Researcher: The target is a nucleotide-binding universal stress protein of the UspA family: MPDIVVVGVDGSETATKAAETARNLAAALGAKLHVVTAFEGDRVSLHGAGSERAIVFGDPGREAKATASKVAAGLDQEGVEIEAFSAVGNPAQALIAHAENHNASVIVVGNRRMKGLARVLGSVANTVAHKAPCDVYIADTVE

The starting minibinder is: MSPERRRALRRGQEIARAMGPEPTYIRDPDRYPDEVVVAGRNPRTGKVDIIIIKVDSPMAARVQ

This is the structural model for those sequences.
């Protein structure tokens, strides 16, 4: 069974840089890459006006999966199996739960500043580093 | 160093070498008793990435 490397993306260039590092790590480890986009759950919007309104539910899981799929397609590389997923929850929670559910070996998170051991972690990187069920790779994505 | 921490160190160094030419080991045994921390320079970005390896215990899954 090949190892699994998990990375979170949100469509931003910063997250895509972390995903490129994760793809390279997966290739180096002979692992599969799971590209995951978090979503918050059902969305509700009001349609119409006056006394006739319709409640419209969004499909944020499908939207999240589409975001992950787009990033995964841009990462395509021979010899690396890449699969896109969506996961419910805030970004850190979604990554941790996905790694648990798939028995992943490494979670890759981006961070904007590294200074030896005196690093400043964003909230997602900090939460993953402390709570992950597996190893954590913190990619410097400054610039 | 325990056998579990030695394995974790080798794992972290392996990951760092896969990404770049020279790992720098960073450790604080009093601050991170359940972890080994390794730094590695990513040759594709020129940045230093941090690798955190969770340490297993010889008391199987019941030990933190």
């Amino acid at each position: 069974m090949p190892d699994i490397v998990v990375v979170g993306v949100d469509g931003s260039e910063t997250a895509t840089k972390a995903a490129e590092t994760a793809r390279n790590l997966a290739a180096a480890l002979g692992a599969k890459l799971h590209v995951v986009t978090a979503f918050e759950g059902d969305r509700v919007s009001l349609h119409g006006a006056g006394s006739e309104r319709a409640i419209v539910f969004g499909d944020p899981g499908r939207e999240a999966k589409a975001t992950a799929s787009k990033v995964a397609a841009g990462l395509d590389q021979e010899g690396v199996e890449i699969e896109a997923f969506s996961a419910v929850g805030n970004p850190a929670q979604a990554l941790i739960a996905h790694a648990e559910n798939h028995n992943a070996s490494v979670i890759v998170v981006g961070n904007r500043r590294m200074k030896g051991l005196a690093r400043v972690l964003g909230s997602v990187a900090n939460t993953v580093a402390h709570k992950a069920p597996c190893d954590v790779y913190i990619a410097d994505t400054v610039e | 160093m325990s056998p579990e921490r030695r394995r974790a160190l080798r794992r972290g160094q392996e990951i760092a070498r896969a990404m770049g030419p020279e790992p720098t080991y960073i450790r604080d045994p009093d601050r991170y008793p359940d972890e080994v921390v390794v730094a590695g320079r990513n040759p594709r970005t020129g940045k230093v990435d941090i690798i955190i390896i969770k340490v297993d215990s010889p008391m199987a899954a019941r030990v933190q």

How does it sit?

Modeller: Every structure and outcome here is computed, not measured. The binder's third strand pairs with a target strand, Ile50 and Ile52 making backbone hydrogen bonds to target Ile138 and Val136. Binder Ile15, Met19, Asp49 and Ile51 gather around target Tyr137, while Arg11, on the binder's first helix, forms a salt bridge with target Asp135. This design is our first baseline.

Researcher: Does the binder mutation D49M reduce affinity for the target?

Modeller: Yes, it reduces predicted affinity. On the binder's third strand, Asp49 hydrogen-bonds to the target's Tyr137 and Asp140 backbone and rests against its Ala139. Methionine only leans on the tyrosine. Its greasy side chain cannot replace those bonds, which probably explains the loss.

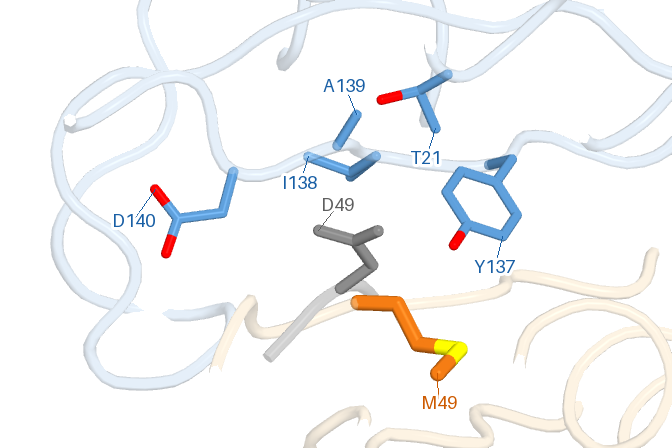
D49M, with the old side chain gray, the new one orange, and target Thr21 and Tyr137 to Asp140 blue. Each close-up shows one of several predicted models, with close polar atoms joined by dashes; the text follows the consensus of the predictions, so the two can differ.

Researcher: Is R11Q+V48F a stronger binder than the baseline?

Modeller: No, it is predicted to be weaker. Glutamine turns the salt bridge to target Asp135 into a hydrogen bond. On the strand, Val48 grazes target Met114 and Asp140, and phenylalanine grazes only the latter. Binder Arg62 gains a salt bridge to target Asp3, but either mutation could be costing more.

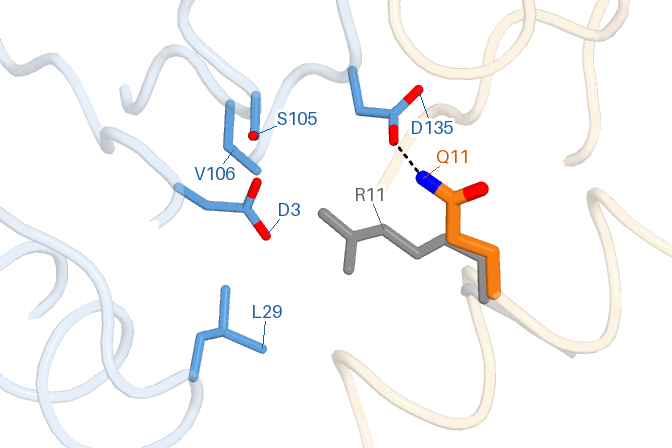
R11Q with target Asp3, Leu29, Ser105, Val106 and Asp135.

Researcher: Before I put K54R on the order sheet, does it hurt binding?

Modeller: No, it is essentially neutral in the prediction. Lys54, on the pairing strand, hydrogen-bonds to the backbone of target Ala129, whereas arginine lies against target His130. Keeping the charge and exchanging contacts seems an even trade. The baseline stays.

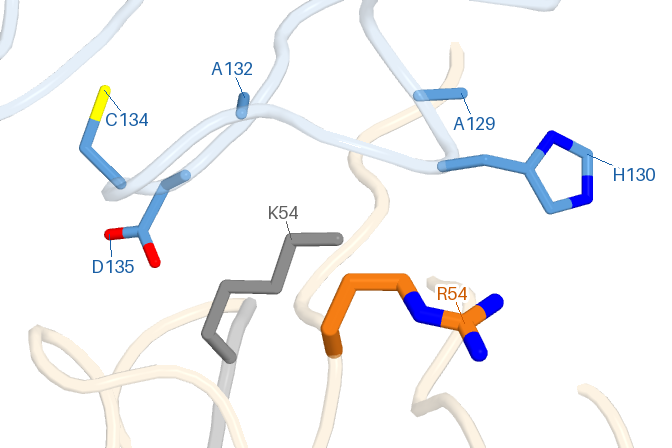
K54R with target Ala129, His130 and Ala132.

Researcher: Would you expect V48T+D49N to loosen the binder's hold?

Modeller: Yes, the modelled hold loosens. Thr48 adds a backbone hydrogen bond to target Asp140, and Asn49 keeps aspartate's hydrogen bonds but loses contact with target Ala139. Binder Arg44 also leaves target Asn24. Aspartate's charge may matter, though this round cannot separate the mutations.

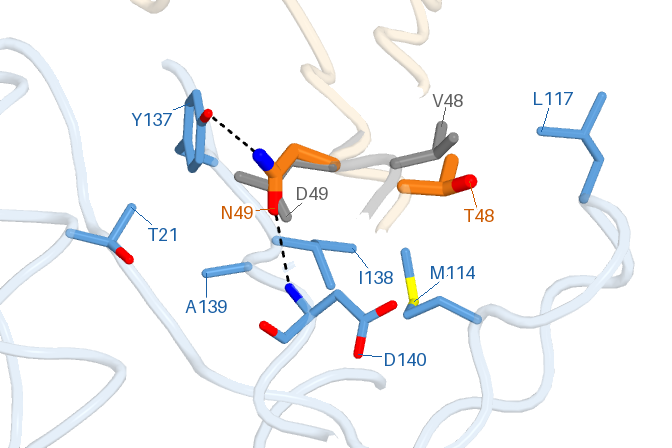
V48T+D49N with target Met114, Tyr137, Ala139 and Asp140.

Researcher: Weaker or stronger: the binder with R44K+K54M?

Modeller: Weaker, by prediction. The binder's loop residue Arg44 rests on target Asn24, which the shorter lysine hardly reaches. Methionine has no side-chain donor to keep Lys54's bond to the target Ala129 backbone. Either loss could contribute.

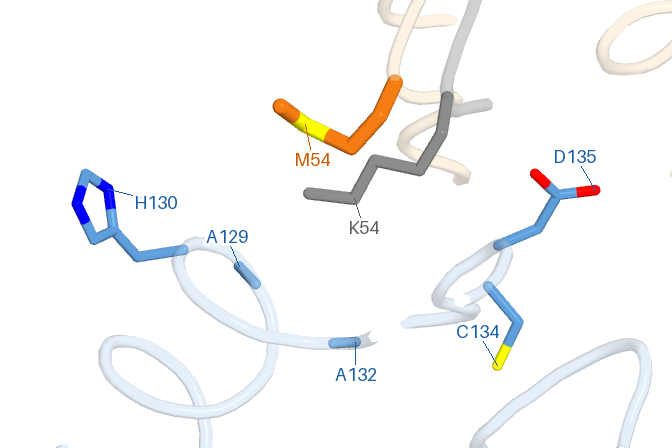
K54M with target Ala129, His130 and Cys134.

Researcher: Does I50Y+I53R reduce affinity?

Modeller: Yes, computed affinity falls. Tyr50 keeps the strand pairing and trades side-chain contact with target Arg119 for target Leu117 and Ile138. Arg53 stays against target Asp135 and adds a salt bridge, while binder Arg44 loses target Asn24. These contacts look reasonable and don't readily explain the drop.

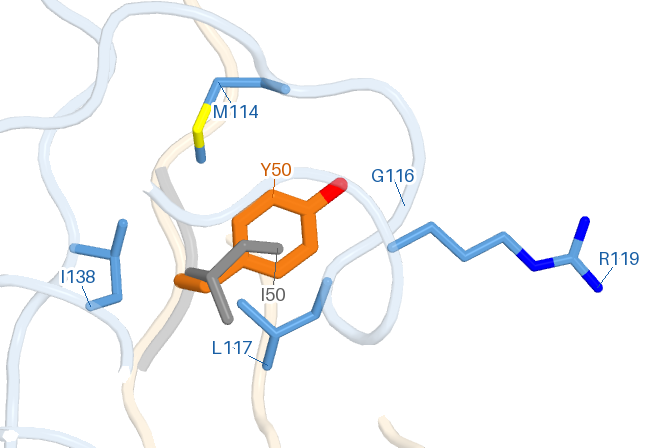
I50Y with target Met114, Leu117, Arg119 and Ile138.

Researcher: Is A18W+D49V a stronger binder than the baseline?

Modeller: No, it is predicted to be far weaker. The variant has no reliable placement, so its contacts can't be read. Ala18, on the binder's first helix, only brushes target Ala28, and tryptophan might crowd that spot. Valine cannot make Asp49's side-chain hydrogen bonds. Both are possible causes.

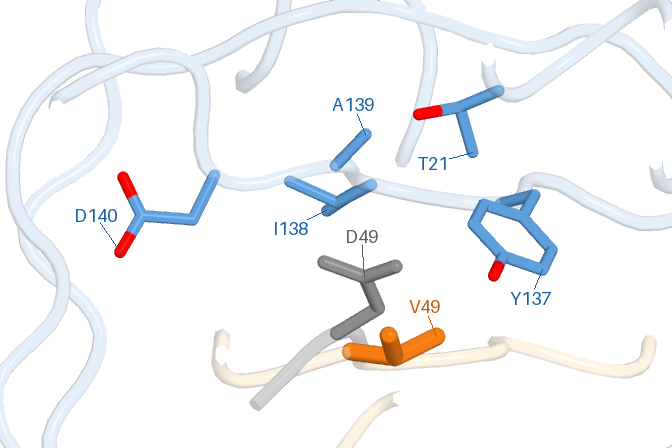
D49V with target Thr21, Tyr137, Ala139 and Asp140.

Researcher: Before I order R44D+I52V, does it hurt binding?

Modeller: No, predicted binding is about the same. Asp44 hydrogen-bonds to target Asn24, where arginine simply rested, and binder Asn42 gains a bond to target Thr21. Val52 keeps the backbone pairing with target Val136 but loses contact with target Ile138. Neither mutation is kept.

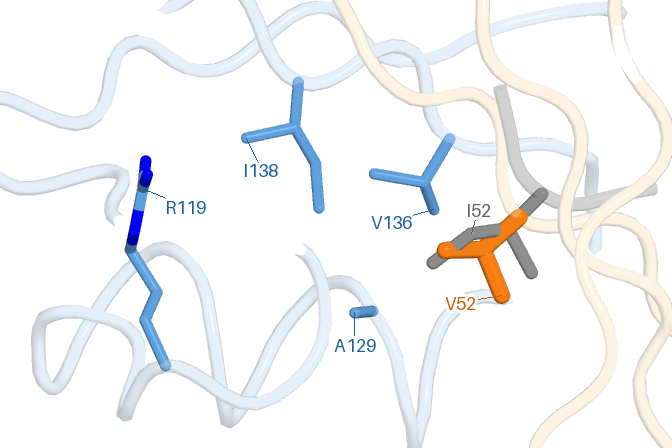
I52V with target Arg119, Ala129, Val136 and Ile138.

Researcher: Would you expect I52V alone to loosen the hold?

Modeller: No, the expected hold is essentially unchanged, and the baseline stays. The shorter side chain again gives up target Ile138 while the backbone bond survives. That suggests isoleucine's extra carbon is dispensable, and that R44D has little net effect in the previous round.

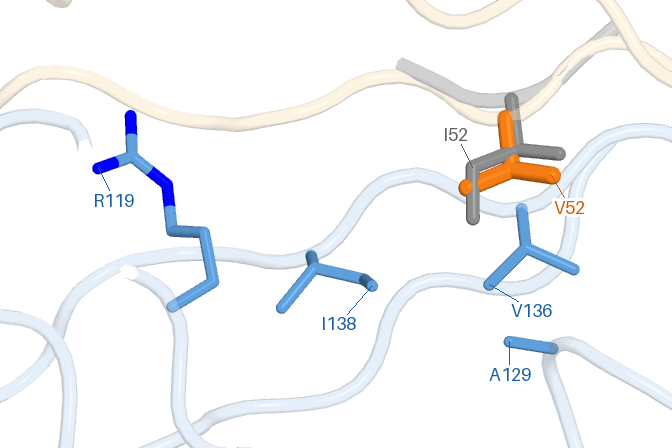
I52V on its own, with target Ala129, Val136 and Ile138.

Researcher: Weaker or stronger: the binder with P21H+K54R?

Modeller: Far stronger in the prediction, and it becomes the baseline. The binder's loop residue Pro21 has no steady target contact, and histidine just grazes target Tyr137. Arg54 keeps lysine's bond to the target Ala129 backbone, adds one to the target His130 backbone and lies against that residue, which suits its several hydrogen-bond donors. Since K54R alone is neutral, the gain seems to need His21, by itself or together with arginine.

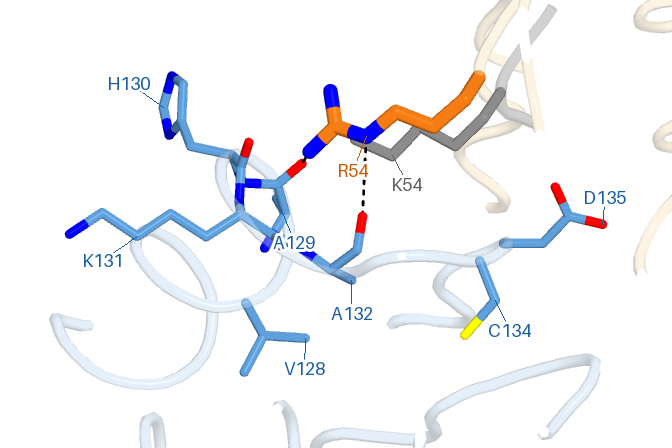
K54R with target Val128 to Ala132, Cys134 and Asp135.

Researcher: Does K47R+D49P reduce affinity?

Modeller: Yes, it lowers modelled affinity. On the strand, Arg47 keeps lysine's contacts with target Asp140 and Val142 and extends to target Glu143. Pro49 still touches target Tyr137 but loses aspartate's hydrogen bonds, and binder Met19 slips off that tyrosine. Those losses plausibly outweigh arginine's reach, and proline generally suits strands poorly.

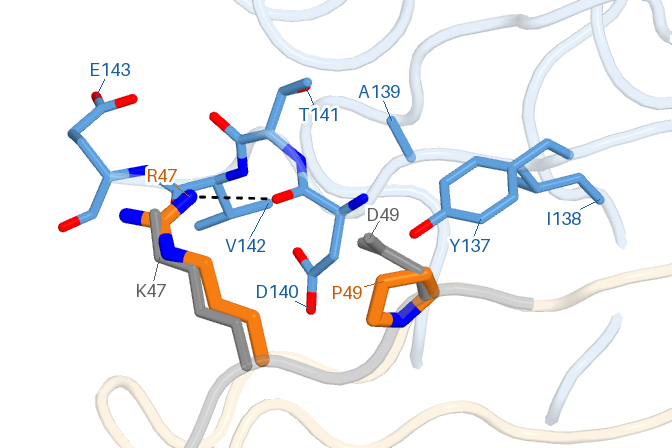
K47R+D49P with target Tyr137 to Glu143.

Researcher: Is P29R a stronger binder than the baseline?

Modeller: Yes, it is predicted to be stronger and is carried forward. Neither proline nor arginine, on the binder's second helix, steadily touches the target, so the effect may be indirect. Binder Val48 gains a backbone bond to target Arg119, and binder Ile52 meets target Ala129. Binder Arg54 picks up target Cys134 while losing its bond to target His130.

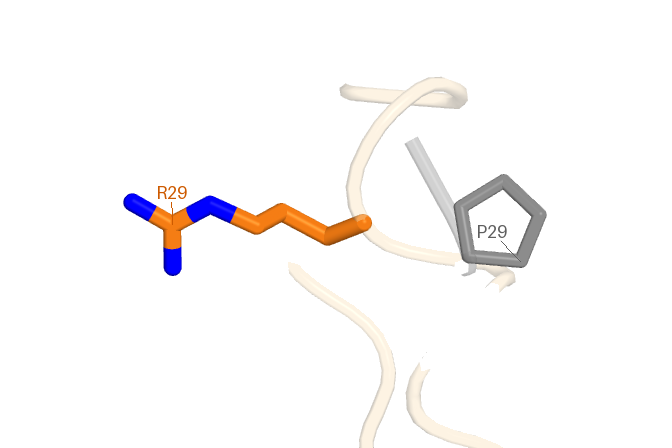
P29R, with no target residue close enough to be drawn.

Researcher: Before I put I50F+I51L on the order sheet, does it hurt binding?

Modeller: Yes, predicted binding suffers. Phe50 keeps isoleucine's contacts with target Ile138 and adds target Met114, Leu117 and Arg119, while Leu51 stays on target Tyr137. Binder His21 engages that tyrosine, but binder Ile15 leaves it, and Val48's bond to target Arg119 goes. The new shapes may unsettle their neighbours despite touching more of the target.

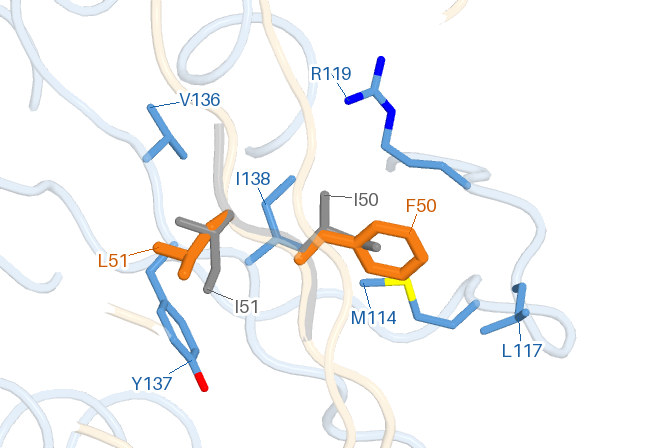
I50F+I51L with target Met114, Leu117, Arg119, Tyr137 and Ile138.

Researcher: Would you expect R11W+D49F to loosen the hold?

Modeller: Yes, the computed hold loosens greatly. Trp11 meets target Leu29 and replaces the salt bridge to target Asp135 with a hydrogen bond. Phe49 lies on target Tyr137 without aspartate's hydrogen bonds. That fits a need for a small polar group at 49, although tryptophan may share the blame.

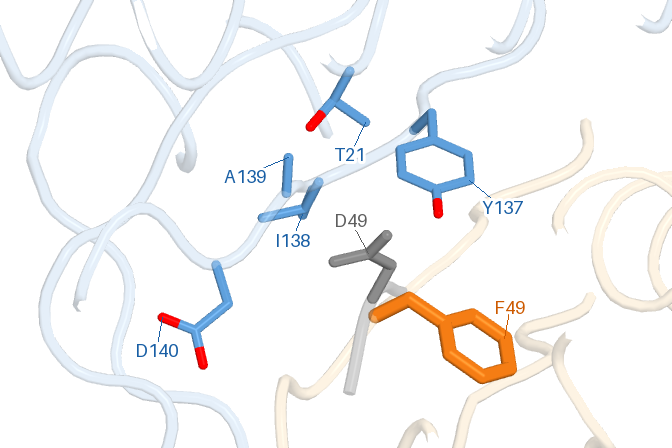
D49F with target Thr21, Tyr137, Ala139 and Asp140.

Researcher: Weaker or stronger: the binder with R11L+Y32F?

Modeller: Stronger, as modelled, so both join the baseline. Leu11 gives up the salt bridge and only skims target Asp135, while loop position 32 has no steady target contact with either ring. Binder Ser57 now hydrogen-bonds to that aspartate, and binder Met59 and Ile52 settle against target Asp3 and Val136 respectively. Removing arginine may let neighbours move in, but neither mutation is isolated.

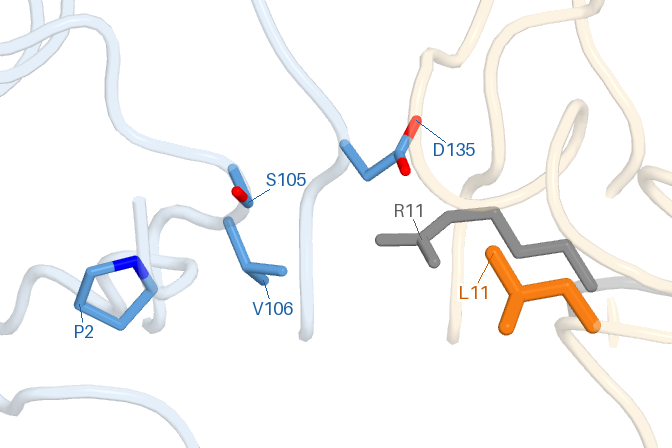
R11L with target Pro2, Ser105, Val106 and Asp135.

Researcher: Does M19Y+I50G reduce affinity?

Modeller: Yes, predicted affinity drops sharply. Met19, on the binder's first helix, fits among target Thr21, Asn24, Leu25 and Tyr137. Tyrosine loses the threonine but bonds to the leucine's backbone. Gly50 keeps the strand pairing yet has no side chain to cover target Ile138, and binder Ile15 loses target Tyr137. A rigid ring and a floppier strand could each disturb the fit.

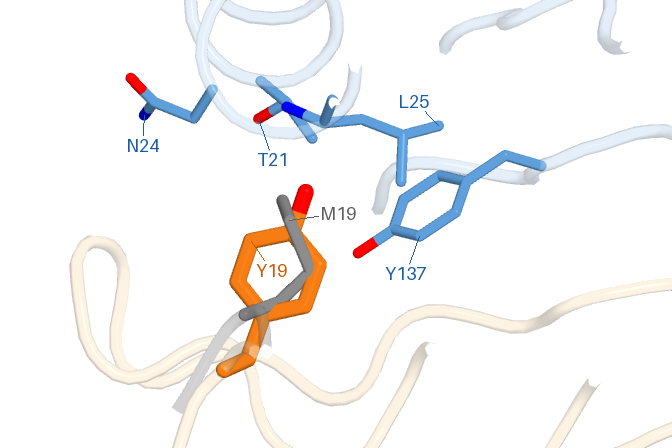
M19Y with target Thr21, Asn24, Leu25 and Tyr137.

Researcher: Is K47T+R54L a stronger binder than the baseline?

Modeller: No, it is computed to be weaker. Thr47 still touches target Asp140 but loses lysine's bond to the target Val142 backbone. In this baseline, Arg54 bonds to the target Ala132 backbone and lies along target Pro133 and Cys134. Leucine keeps only the cysteine contact and the main-chain bond to target Asp135. Both positions seem to favor long hydrogen-bond donors.

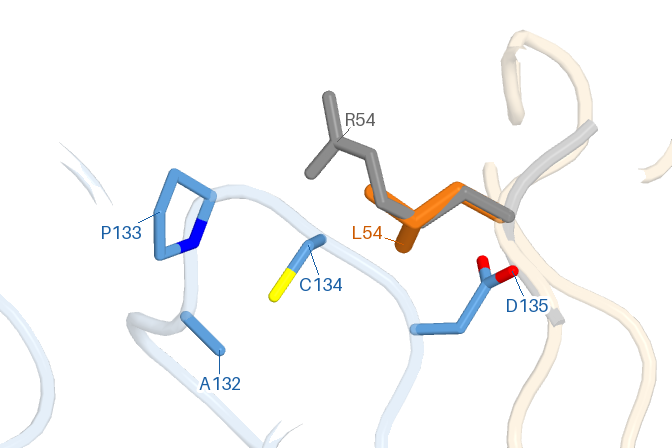
R54L with target Ala132, Pro133, Cys134 and Asp135.

Researcher: Before I order M19Y+M59I, does it hurt binding?

Modeller: Yes, predicted binding suffers badly. Of methionine's partners, Tyr19 keeps only target Tyr137. On the binder's third helix, Met59 spans target Asp3, Ser105, Val106 and Asp135, whereas isoleucine touches target Leu29 and Ser105. The pairing strand loses contacts too. Flexible methionine may follow these surfaces better than a ring or a branched chain.

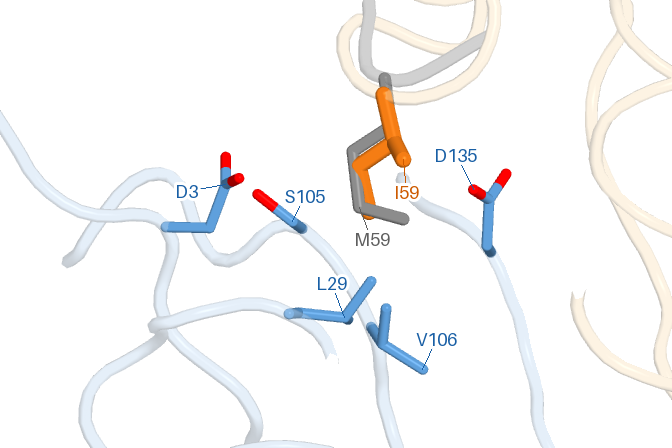
M59I with target Asp3, Leu29, Ser105, Val106 and Asp135.

Researcher: Which design comes out best overall?

Modeller: The one carrying R11L+P21H+P29R+Y32F+K54R. It is predicted to bind far better than the start, with a confidently modelled interface: MSPERRRALRLGQEIARAMGHEPTYIRDRDRFPDEVVVAGRNPRTGKVDIIIIRVDSPMAARVQ

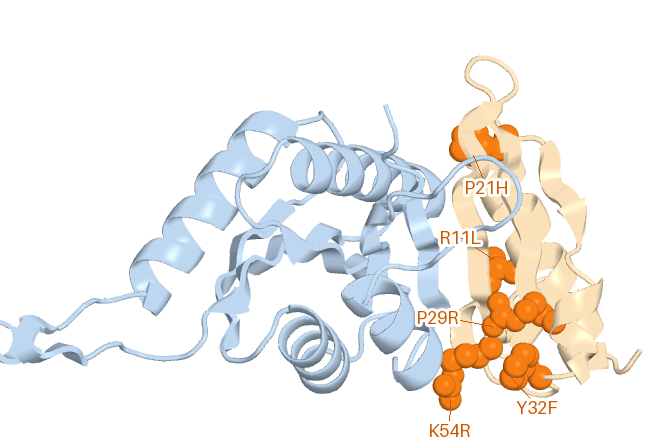
The final complex, with the target pale blue, the binder pale orange and side chains that differ from the start as orange spheres.

Researcher: What does this target want from a binder?

Modeller: The predictions favor a strand paired along target Val136 to Asp140, with binder Ile15, Met19 and Ile51 providing hydrophobic cover around target Tyr137. They favor aspartate at binder position 49, bonded to that tyrosine and the target Asp140 backbone. Every variant replacing it fares worse, though only D49M does so alone.

Elsewhere on the binder, they favor isoleucine at 50, isoleucine or valine at 52, flexible methionine at 59, and long, positively charged donors at 47 and 54 that reach the target's backbone. His21 alongside Arg54 helps, as does Arg29, although positions 21 and 29 make little or no direct contact. The salt bridge from position 11 is dispensable in the best design, where binder Ser57 bonds to target Asp135 and binder Arg62 pairs with target Asp3.

The designs to avoid, by prediction, have nonpolar residues at 49, aromatics or glycine at 50, tyrosine at 19, or hydrophobic residues at 54. Most of that evidence comes from paired mutations, so each position's share remains uncertain.